# A nanobody against a ureidoglycine aminohydrolase cupin domain

The surface this nanobody covered combined an aromatic patch, spread over several strands, with a neighbouring loop rich in proline. It belongs to an (S)-ureidoglycine aminohydrolase cupin domain-containing protein from Mycobacteriales. Nothing here was measured: both the structures and the binding effects were computational predictions.

Target sequence: MTTSTSTSTAVISDARAIELEDWGPLPEATAEPMATAGKKLWTGDGVLEVGLWKCAPGPSRWVFETNESITVLEGRMTVSEEGGQTYDINAGDSAVFAKGWTGTWDIHETILKVYTVF

Starting nanobody: QVQLVESGGGLVQPGGSLRLSCAASRSTVVFYYMGWYRQAPGKERESVASHISGRPPKYADSVKGRFTISRDNAKNTVYLQMNSLKPEDTAVYYCTTREPYSYSSSWGQGTQVTVSS

The two are predicted to dock like this:
């Protein structure tokens, strides 16, 4: 048990230096295995969660059952919405994937991101 | 996180069969992702079989046609049916699951499968 619900403020300082836990290969990967690591930094009621996520290059396919906001700290990827547009997301960019979002992520350089599930 | 308990491992001769089970303890969980991995001595852990809800199951080439992943949602249990076992299948087998809203997977402690004459 490496995370707990907190009633105090959670601050992400120097995110690139935070020690990450091995979260294993990405299940959503559609080709070769893509290693992941991460750390849950804050957990609220229900699905509410804030954390860091690191993922090796490769393609993956997603069907979101919750909303997710991300800010990419390192790396770059291309995200393609099923039946919709394609976006390049680079370090410094933020994106929101609303509940029901279906599409692909194509990670070109190892991603490090802050994520919020709500 | 859900706790996972694997069972069904053991010693079996080449050509034999085993069925591994992976039960979720004390929790009702919607299995979005379920997977079986294995690790032989001195080797990296590798994916054996996996299933994401709404997609076809995926299998490692080395086990395709011999292994089948399945689930029983009423029992919160995932299975791996292993047929035509070979000495190369000898490994500790791990079950993993993930809820749809989380990036971190839950892992069992593993069950040993040994295939030898």
């Amino acid at each position: 048990m490496t995370t707990s619900t907190s009633t105090s403020t959670a601050v992400i300082s120097d995110a690139r230096a935070i020690e990450l836990e091995d979260w294993g290969p990405l299940p959503e990967a559609t080709a070769e295995p893509m290693a992941t690591a991460g750390k849950k930094l804050w957990t609220g009621d229900g699905v509410l969660e804030v954390g860091l996520w690191k993922c090796a290059p490769g393609p993956s396919r997603w069907v979101f059952e919750t909303n997710e906001s991300i800010t990419v700290l390192e790396g770059r990827m291309t995200v393609s919405e099923e039946g919709g547009q394609t976006y390049d997301i680079n370090a410094g960019d933020s994106a929101v994937f609303a509940k029901g979002w279906t599409g692909t992520w194509d990670i070109h350089e190892t991603i490090l991101k802050v994520y919020t599930v709500f | 996180q859900v706790q996972l308990v694997e069972s069904g491992g053991g010693l079996v001769q080449p050509g034999g069969s085993l069925r591994l089970s992976c039960a979720a303890s004390r929790s009702t969980v919607v299995f979005y992702y379920m997977g079986w991995y294995r690790q032989a001595p001195g080797k990296e852990r590798e994916s054996v079989a996996s299933h994401i809800s709404g997609r076809p199951p995926k299998y490692a080439d080395s086990v395709k046609g011999r292994f089948t992943i399945s689930r029983d949602n009423a029992k919160n249990t995932v299975y791996l049916q292993m047929n035509s076992l070979k000495p190369e299948d000898t490994a500790v087998y791990y079950c993993t699951t993930r809820e749809p809203y989380s990036y971190s997977s839950s892992w069992g402690q593993g069950t040993q499968v040994t295939v030898s004459s």

Numbering runs sequentially along each chain and follows no antibody scheme. At the start, the binder's CDR3 reached the aromatic patch, while residues from all three CDRs met the loop around target Pro27 and Glu28. Each design was compared with its parent sequence, the best one up to that point.

## CDR3 at the aromatic patch, and the contacts around it

According to the structural model, K58R with S104T decreased binding. Binder Lys58 had hydrogen-bonded to the backbone of target Ala29, while binder Ser104 lay against target Trp23 and hydrogen-bonded to Lys40. Both mutations were conservative, but the variant could not be placed reliably on the target, so the cause remained unclear.

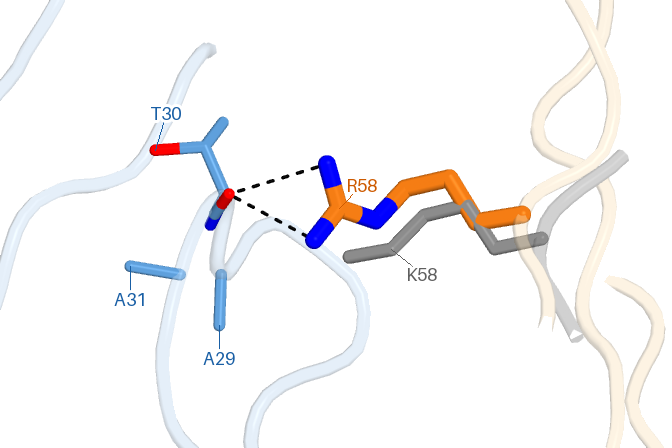
K58R near target Ala29, Thr30 and Ala31, with the old side chain gray, the new one orange and target residues blue. Only one of the repeated predictions is pictured each time, with dashes for its possible hydrogen bonds; the description keeps to bonds found in a majority of the models.

The binder with K58Y and Y103T was predicted to bind far less avidly than the parent sequence. Binder Tyr103 had nestled among target Trp23, Trp53, Trp62 and Tyr115, packing against and hydrogen-bonding to Glu68 and Lys113 as well. No dependable complex emerged. Threonine was probably too short for that pocket, although the loss of Lys58 may have contributed.

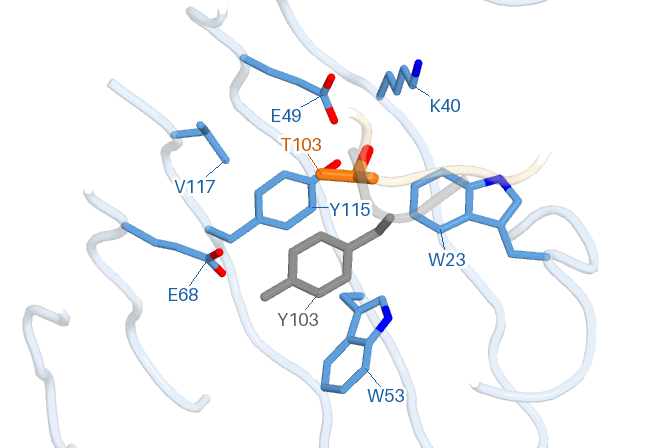
Y103T laid onto the earlier design's pose, near target Trp23, Trp53, Glu68 and Tyr115.

Upon R98T and Y103E, the complex was predicted to form much less readily, and its geometry was uncertain. Binder Arg98 had rested on target Pro27 and formed a salt bridge with Glu28, which threonine cannot do. Glutamate at 103 would also bring a negative charge toward target Glu68, so either mutation could have been responsible.

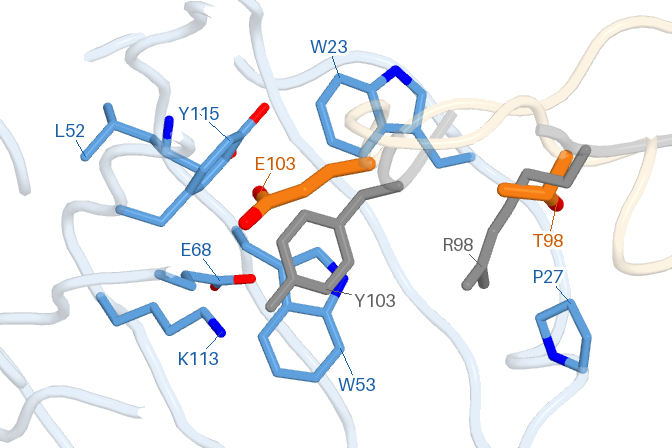
Y103E and R98T laid onto the earlier design's pose, near target Trp23, Pro27, Glu68 and Lys113.

For P100E with Y103W, predicted affinity diminished. Binder Pro100 had only grazed target Glu65, and a glutamate there might repel it. Tryptophan kept a ring at 103 but was bulkier and lacked the hydroxyl. Without a trustworthy binding mode, both explanations stayed tentative.

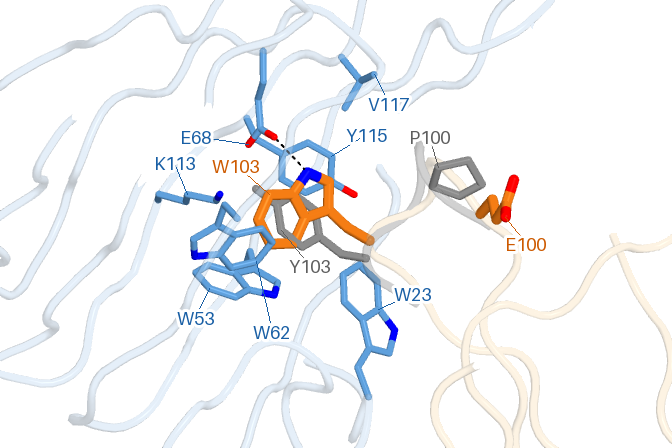
Y103W and P100E, with target Trp23, Trp53, Trp62, Glu68 and Tyr115.

It seemed from the model that Y33L with Y103V left affinity much lower. Binder Tyr33 had lain against target Pro27, and the pair removed aromatic rings from both parts of the site. The variant found no convincing placement, perhaps because valine could neither fill the pocket nor supply its hydrogen bonds.

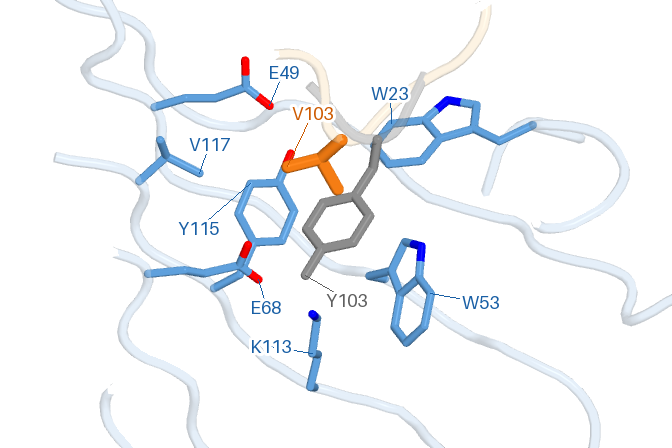
Y103V near target Trp23, Trp53, Glu68, Lys113 and Tyr115.

The I52F and S104R variant was predicted to gain a great deal of affinity, and it became the parent sequence. Binder Ile52 had packed on target Pro27, whereas Phe52 covered Glu28 too, and aromatic rings generally sit well against proline. Binder Arg104 kept the Trp23 contact and made a salt bridge with target Glu21, despite lying against the like-charged Lys40.

Elsewhere, binder Tyr32 gained packing on target Glu65, and binder Trp107 on Pro25, while hydrogen bonds from binder Tyr32, Arg55 and Lys58 disappeared. Neither mutation could take sole credit for the gain.

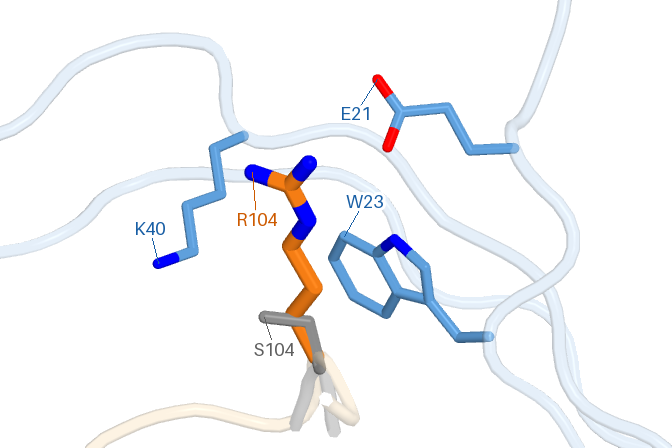
S104R with target Glu21, Trp23 and Lys40.

## The CDR2 edge and the CDR3 tip

According to the model, R55Y greatly decreased binding. Binder Arg55 had been leaning on target Val63, and with tyrosine the complex could not be modelled with confidence. A rigid ring may have fitted this edge less well than a flexible chain, but that one contact hardly explained so large a loss.

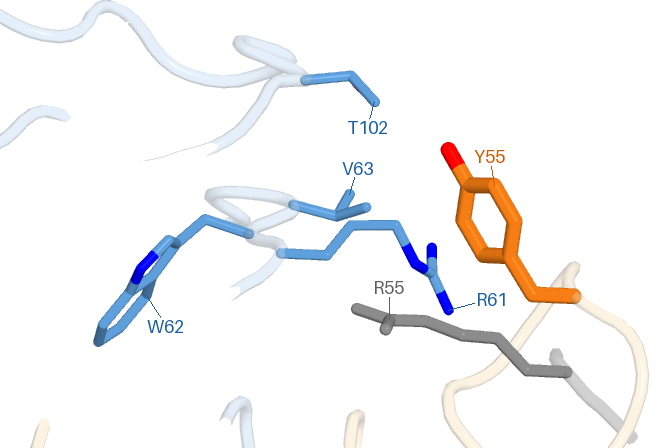
R55Y near target Arg61, Trp62 and Val63.

The binder with Y103L and R104L was expected to bind far less avidly than its parent. Leucines could provide neither the hydrogen bonds of Tyr103 nor the salt bridge from Arg104 to target Glu21. No reliable arrangement was found, suggesting that hydrophobicity alone did not satisfy this patch.

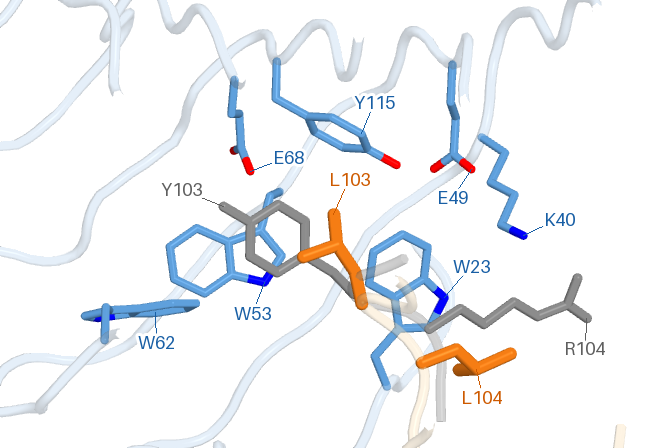
Y103L and R104L near target Trp23, Lys40, Trp53 and Glu68.

Upon S102G and S105M, the modelled complex formed more readily, and both mutations were carried forward. Binder Ser102 had brushed target Lys40 and Glu49, and glycine brushed only Glu49. Binder Ser105 had hydrogen-bonded to the backbone of target Trp23. Met105 made a backbone-to-backbone bond there and also packed on Gly24 and Pro27, while binder Arg104 stopped packing on Lys40. The added nonpolar contact plausibly helped, though glycine may also have eased the turn of the loop.

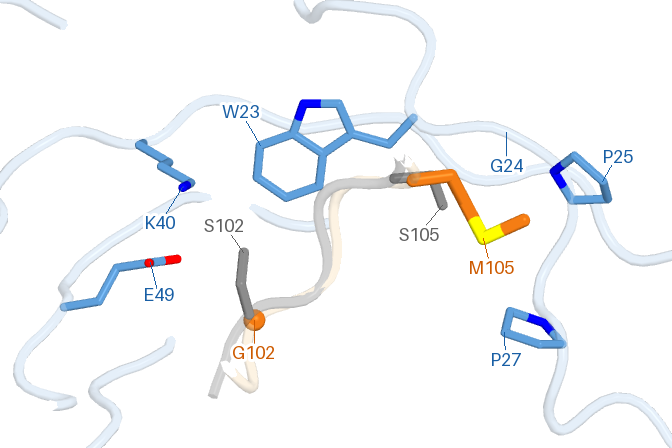
S105M and S102G with target Trp23, Gly24, Pro27, Lys40 and Glu49.

With R55M and Y103H, computed affinity diminished relative to the new parent. Methionine removed a like charge near target Arg61 but gave up firm packing on Val63. His103 preserved the aromatic contacts and the hydrogen bonds to target Glu68 and Lys113, yet no longer packed against Lys113. Binder Met105 also lost its backbone bond. A slightly looser fit at either position could have accounted for the decline.

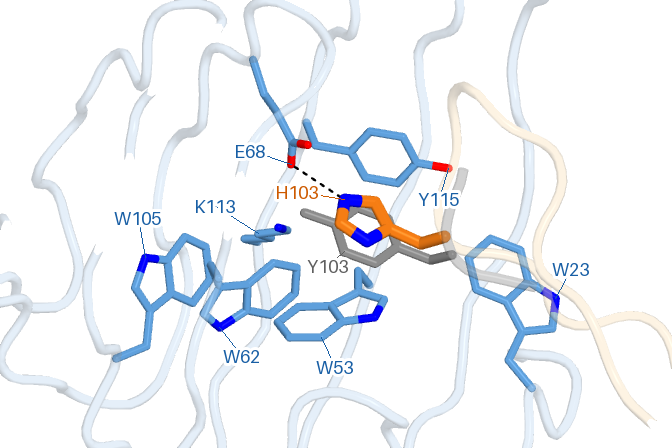
Y103H among target Trp23, Trp53, Trp62, Glu68, Lys113 and Tyr115.

## Around the target's Pro27 loop

It appeared that F52S left predicted affinity much lower. Serine made no lasting contact where the ring had covered target Pro27 and Glu28. Binder Tyr32 lost its hold on target Val63 and Glu65, and Met105 lost its backbone bond. Regained contacts from binder Lys58 to target Ala29 and from Arg104 to Lys40 did not compensate. As a lone mutation, this pointed to the value of the packing at 52.

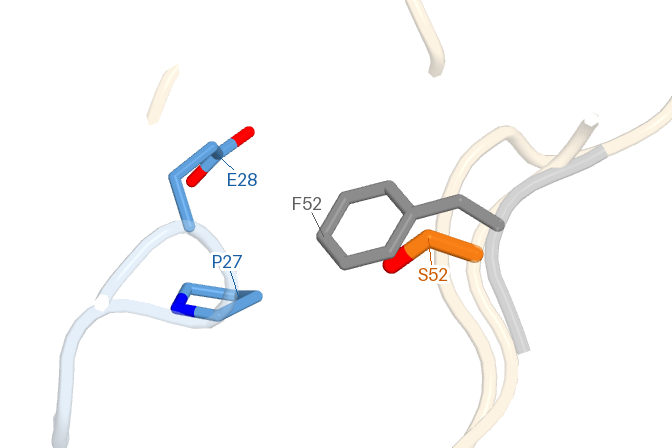
F52S beside target Pro27 and Glu28.

The Y33F and F52Y variant was predicted to lose much of its affinity. Binder Phe33 still packed on target Pro27. Tyr52 hydrogen-bonded to and packed on Glu28 but left Pro27, as did binder Arg98. The hydrogen bonds from binder Tyr32 and Met105 to the target backbone also went, although Arg104 regained packing on Lys40. The new hydroxyl may have pulled the ring off the proline, but an effect of Y33F could not be excluded.

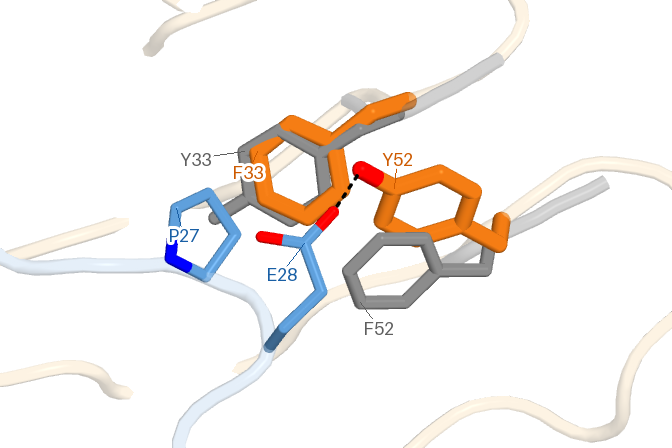
F52Y and Y33F beside target Pro27 and Glu28.

According to the structural model, M34V increased binding, and it joined the parent sequence. Neither side chain at this CDR1 position touched the target consistently, so contacts did not explain the gain. The position usually faces the nanobody's core, where valine might have subtly repositioned the loop.

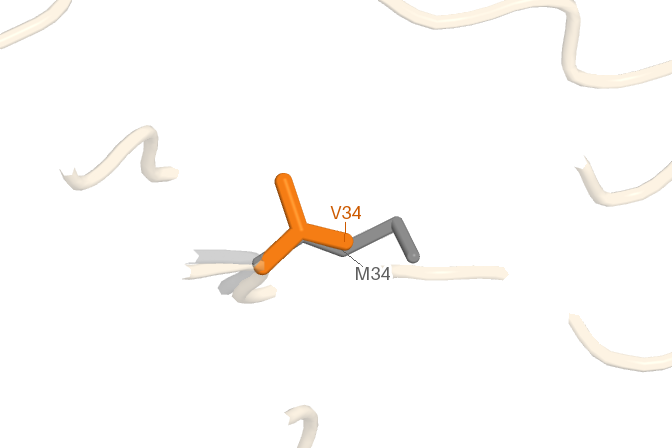
M34V, with no target residue close enough to be drawn.

The binder with R98Q was expected to bind less avidly than that parent. Glutamine still packed on target Pro27 but, being neutral, lost the salt bridge with Glu28, a plausible source of the decline.

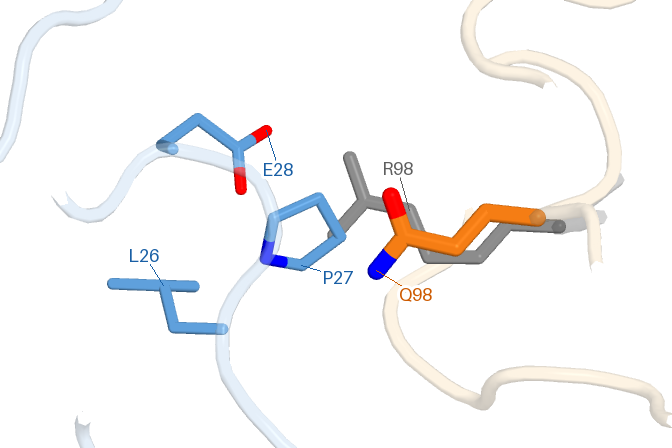
R98Q near target Leu26, Pro27 and Glu28.

Upon R98K, the complex was predicted to form far less readily. Lysine kept both the Pro27 packing and the Glu28 salt bridge, while binder Tyr32 lost its hydrogen bond to the backbone of target Val63. Since it fared worse than glutamine, charge alone could not explain the preference for arginine. The flat guanidinium group may have mattered, but the contacts left this unsettled.

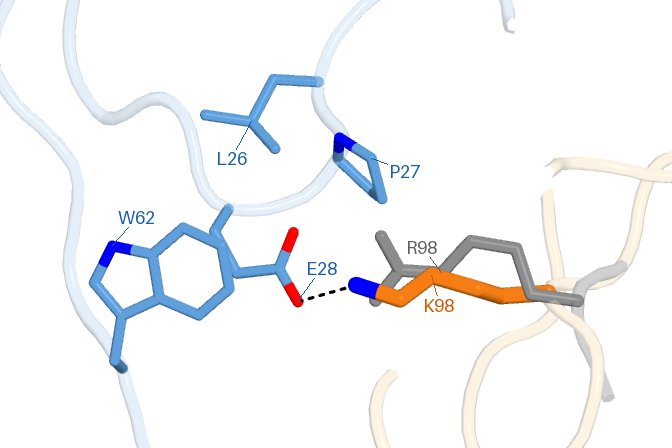
R98K near target Leu26, Pro27, Glu28 and Trp62.

For R98I, computed affinity diminished sharply, and no credible binding mode remained. Short, branched and nonpolar, isoleucine presumably could not reproduce arginine's reach across target Pro27 to Glu28.

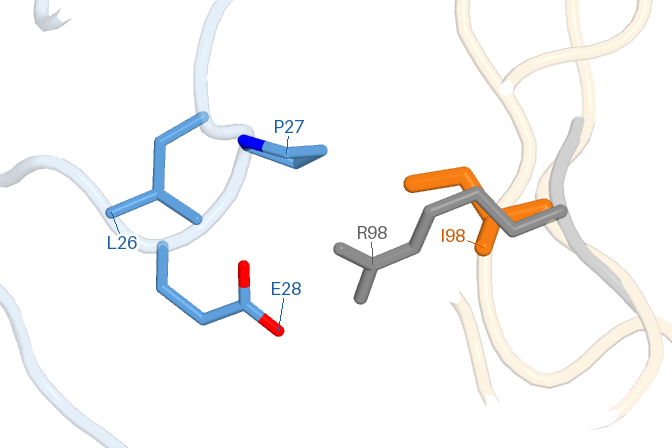
R98I laid onto the earlier design's pose, near target Leu26, Pro27 and Glu28.

## The interface as a whole

The best design carried M34V, I52F, S102G, S104R and S105M. It was predicted to bind far better than the starting nanobody, with a confidently modelled interface.

Final sequence: QVQLVESGGGLVQPGGSLRLSCAASRSTVVFYYVGWYRQAPGKERESVASHFSGRPPKYADSVKGRFTISRDNAKNTVYLQMNSLKPEDTAVYYCTTREPYGYRMSWGQGTQVTVSS

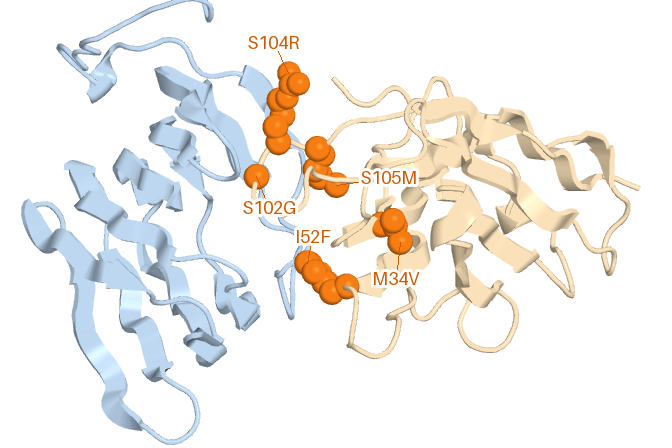
The final complex, with the target pale blue, the binder pale orange and side chains that differ from the start as orange spheres.

At the aromatic pocket, the predictions favored tyrosine at binder position 103, a ring able to hydrogen-bond to target Glu68 and Lys113. Every replacement fared worse, histidine and tryptophan least so, although each came with a second mutation.

Along the target's proline loop, they favored Phe52 and Arg98 over Pro27 and Glu28, supported by binder Tyr33, with Tyr37 and Trp107 on target Pro25. Met105 added nonpolar packing and a backbone bond to target Trp23. Gly102 and Arg104 were favored only as members of pairs, and in the final model Arg104 packed on Trp23 without its earlier salt bridge. Arg55 suited the edge at target Val63, and Val34 helped without direct contact.

The models argued against non-aromatic residues at 103, a small polar one at 52, tyrosine at 55 and even a conservative swap at 98. Overall, they favored a binder that filled the aromatic pocket and kept Pro27 closely covered.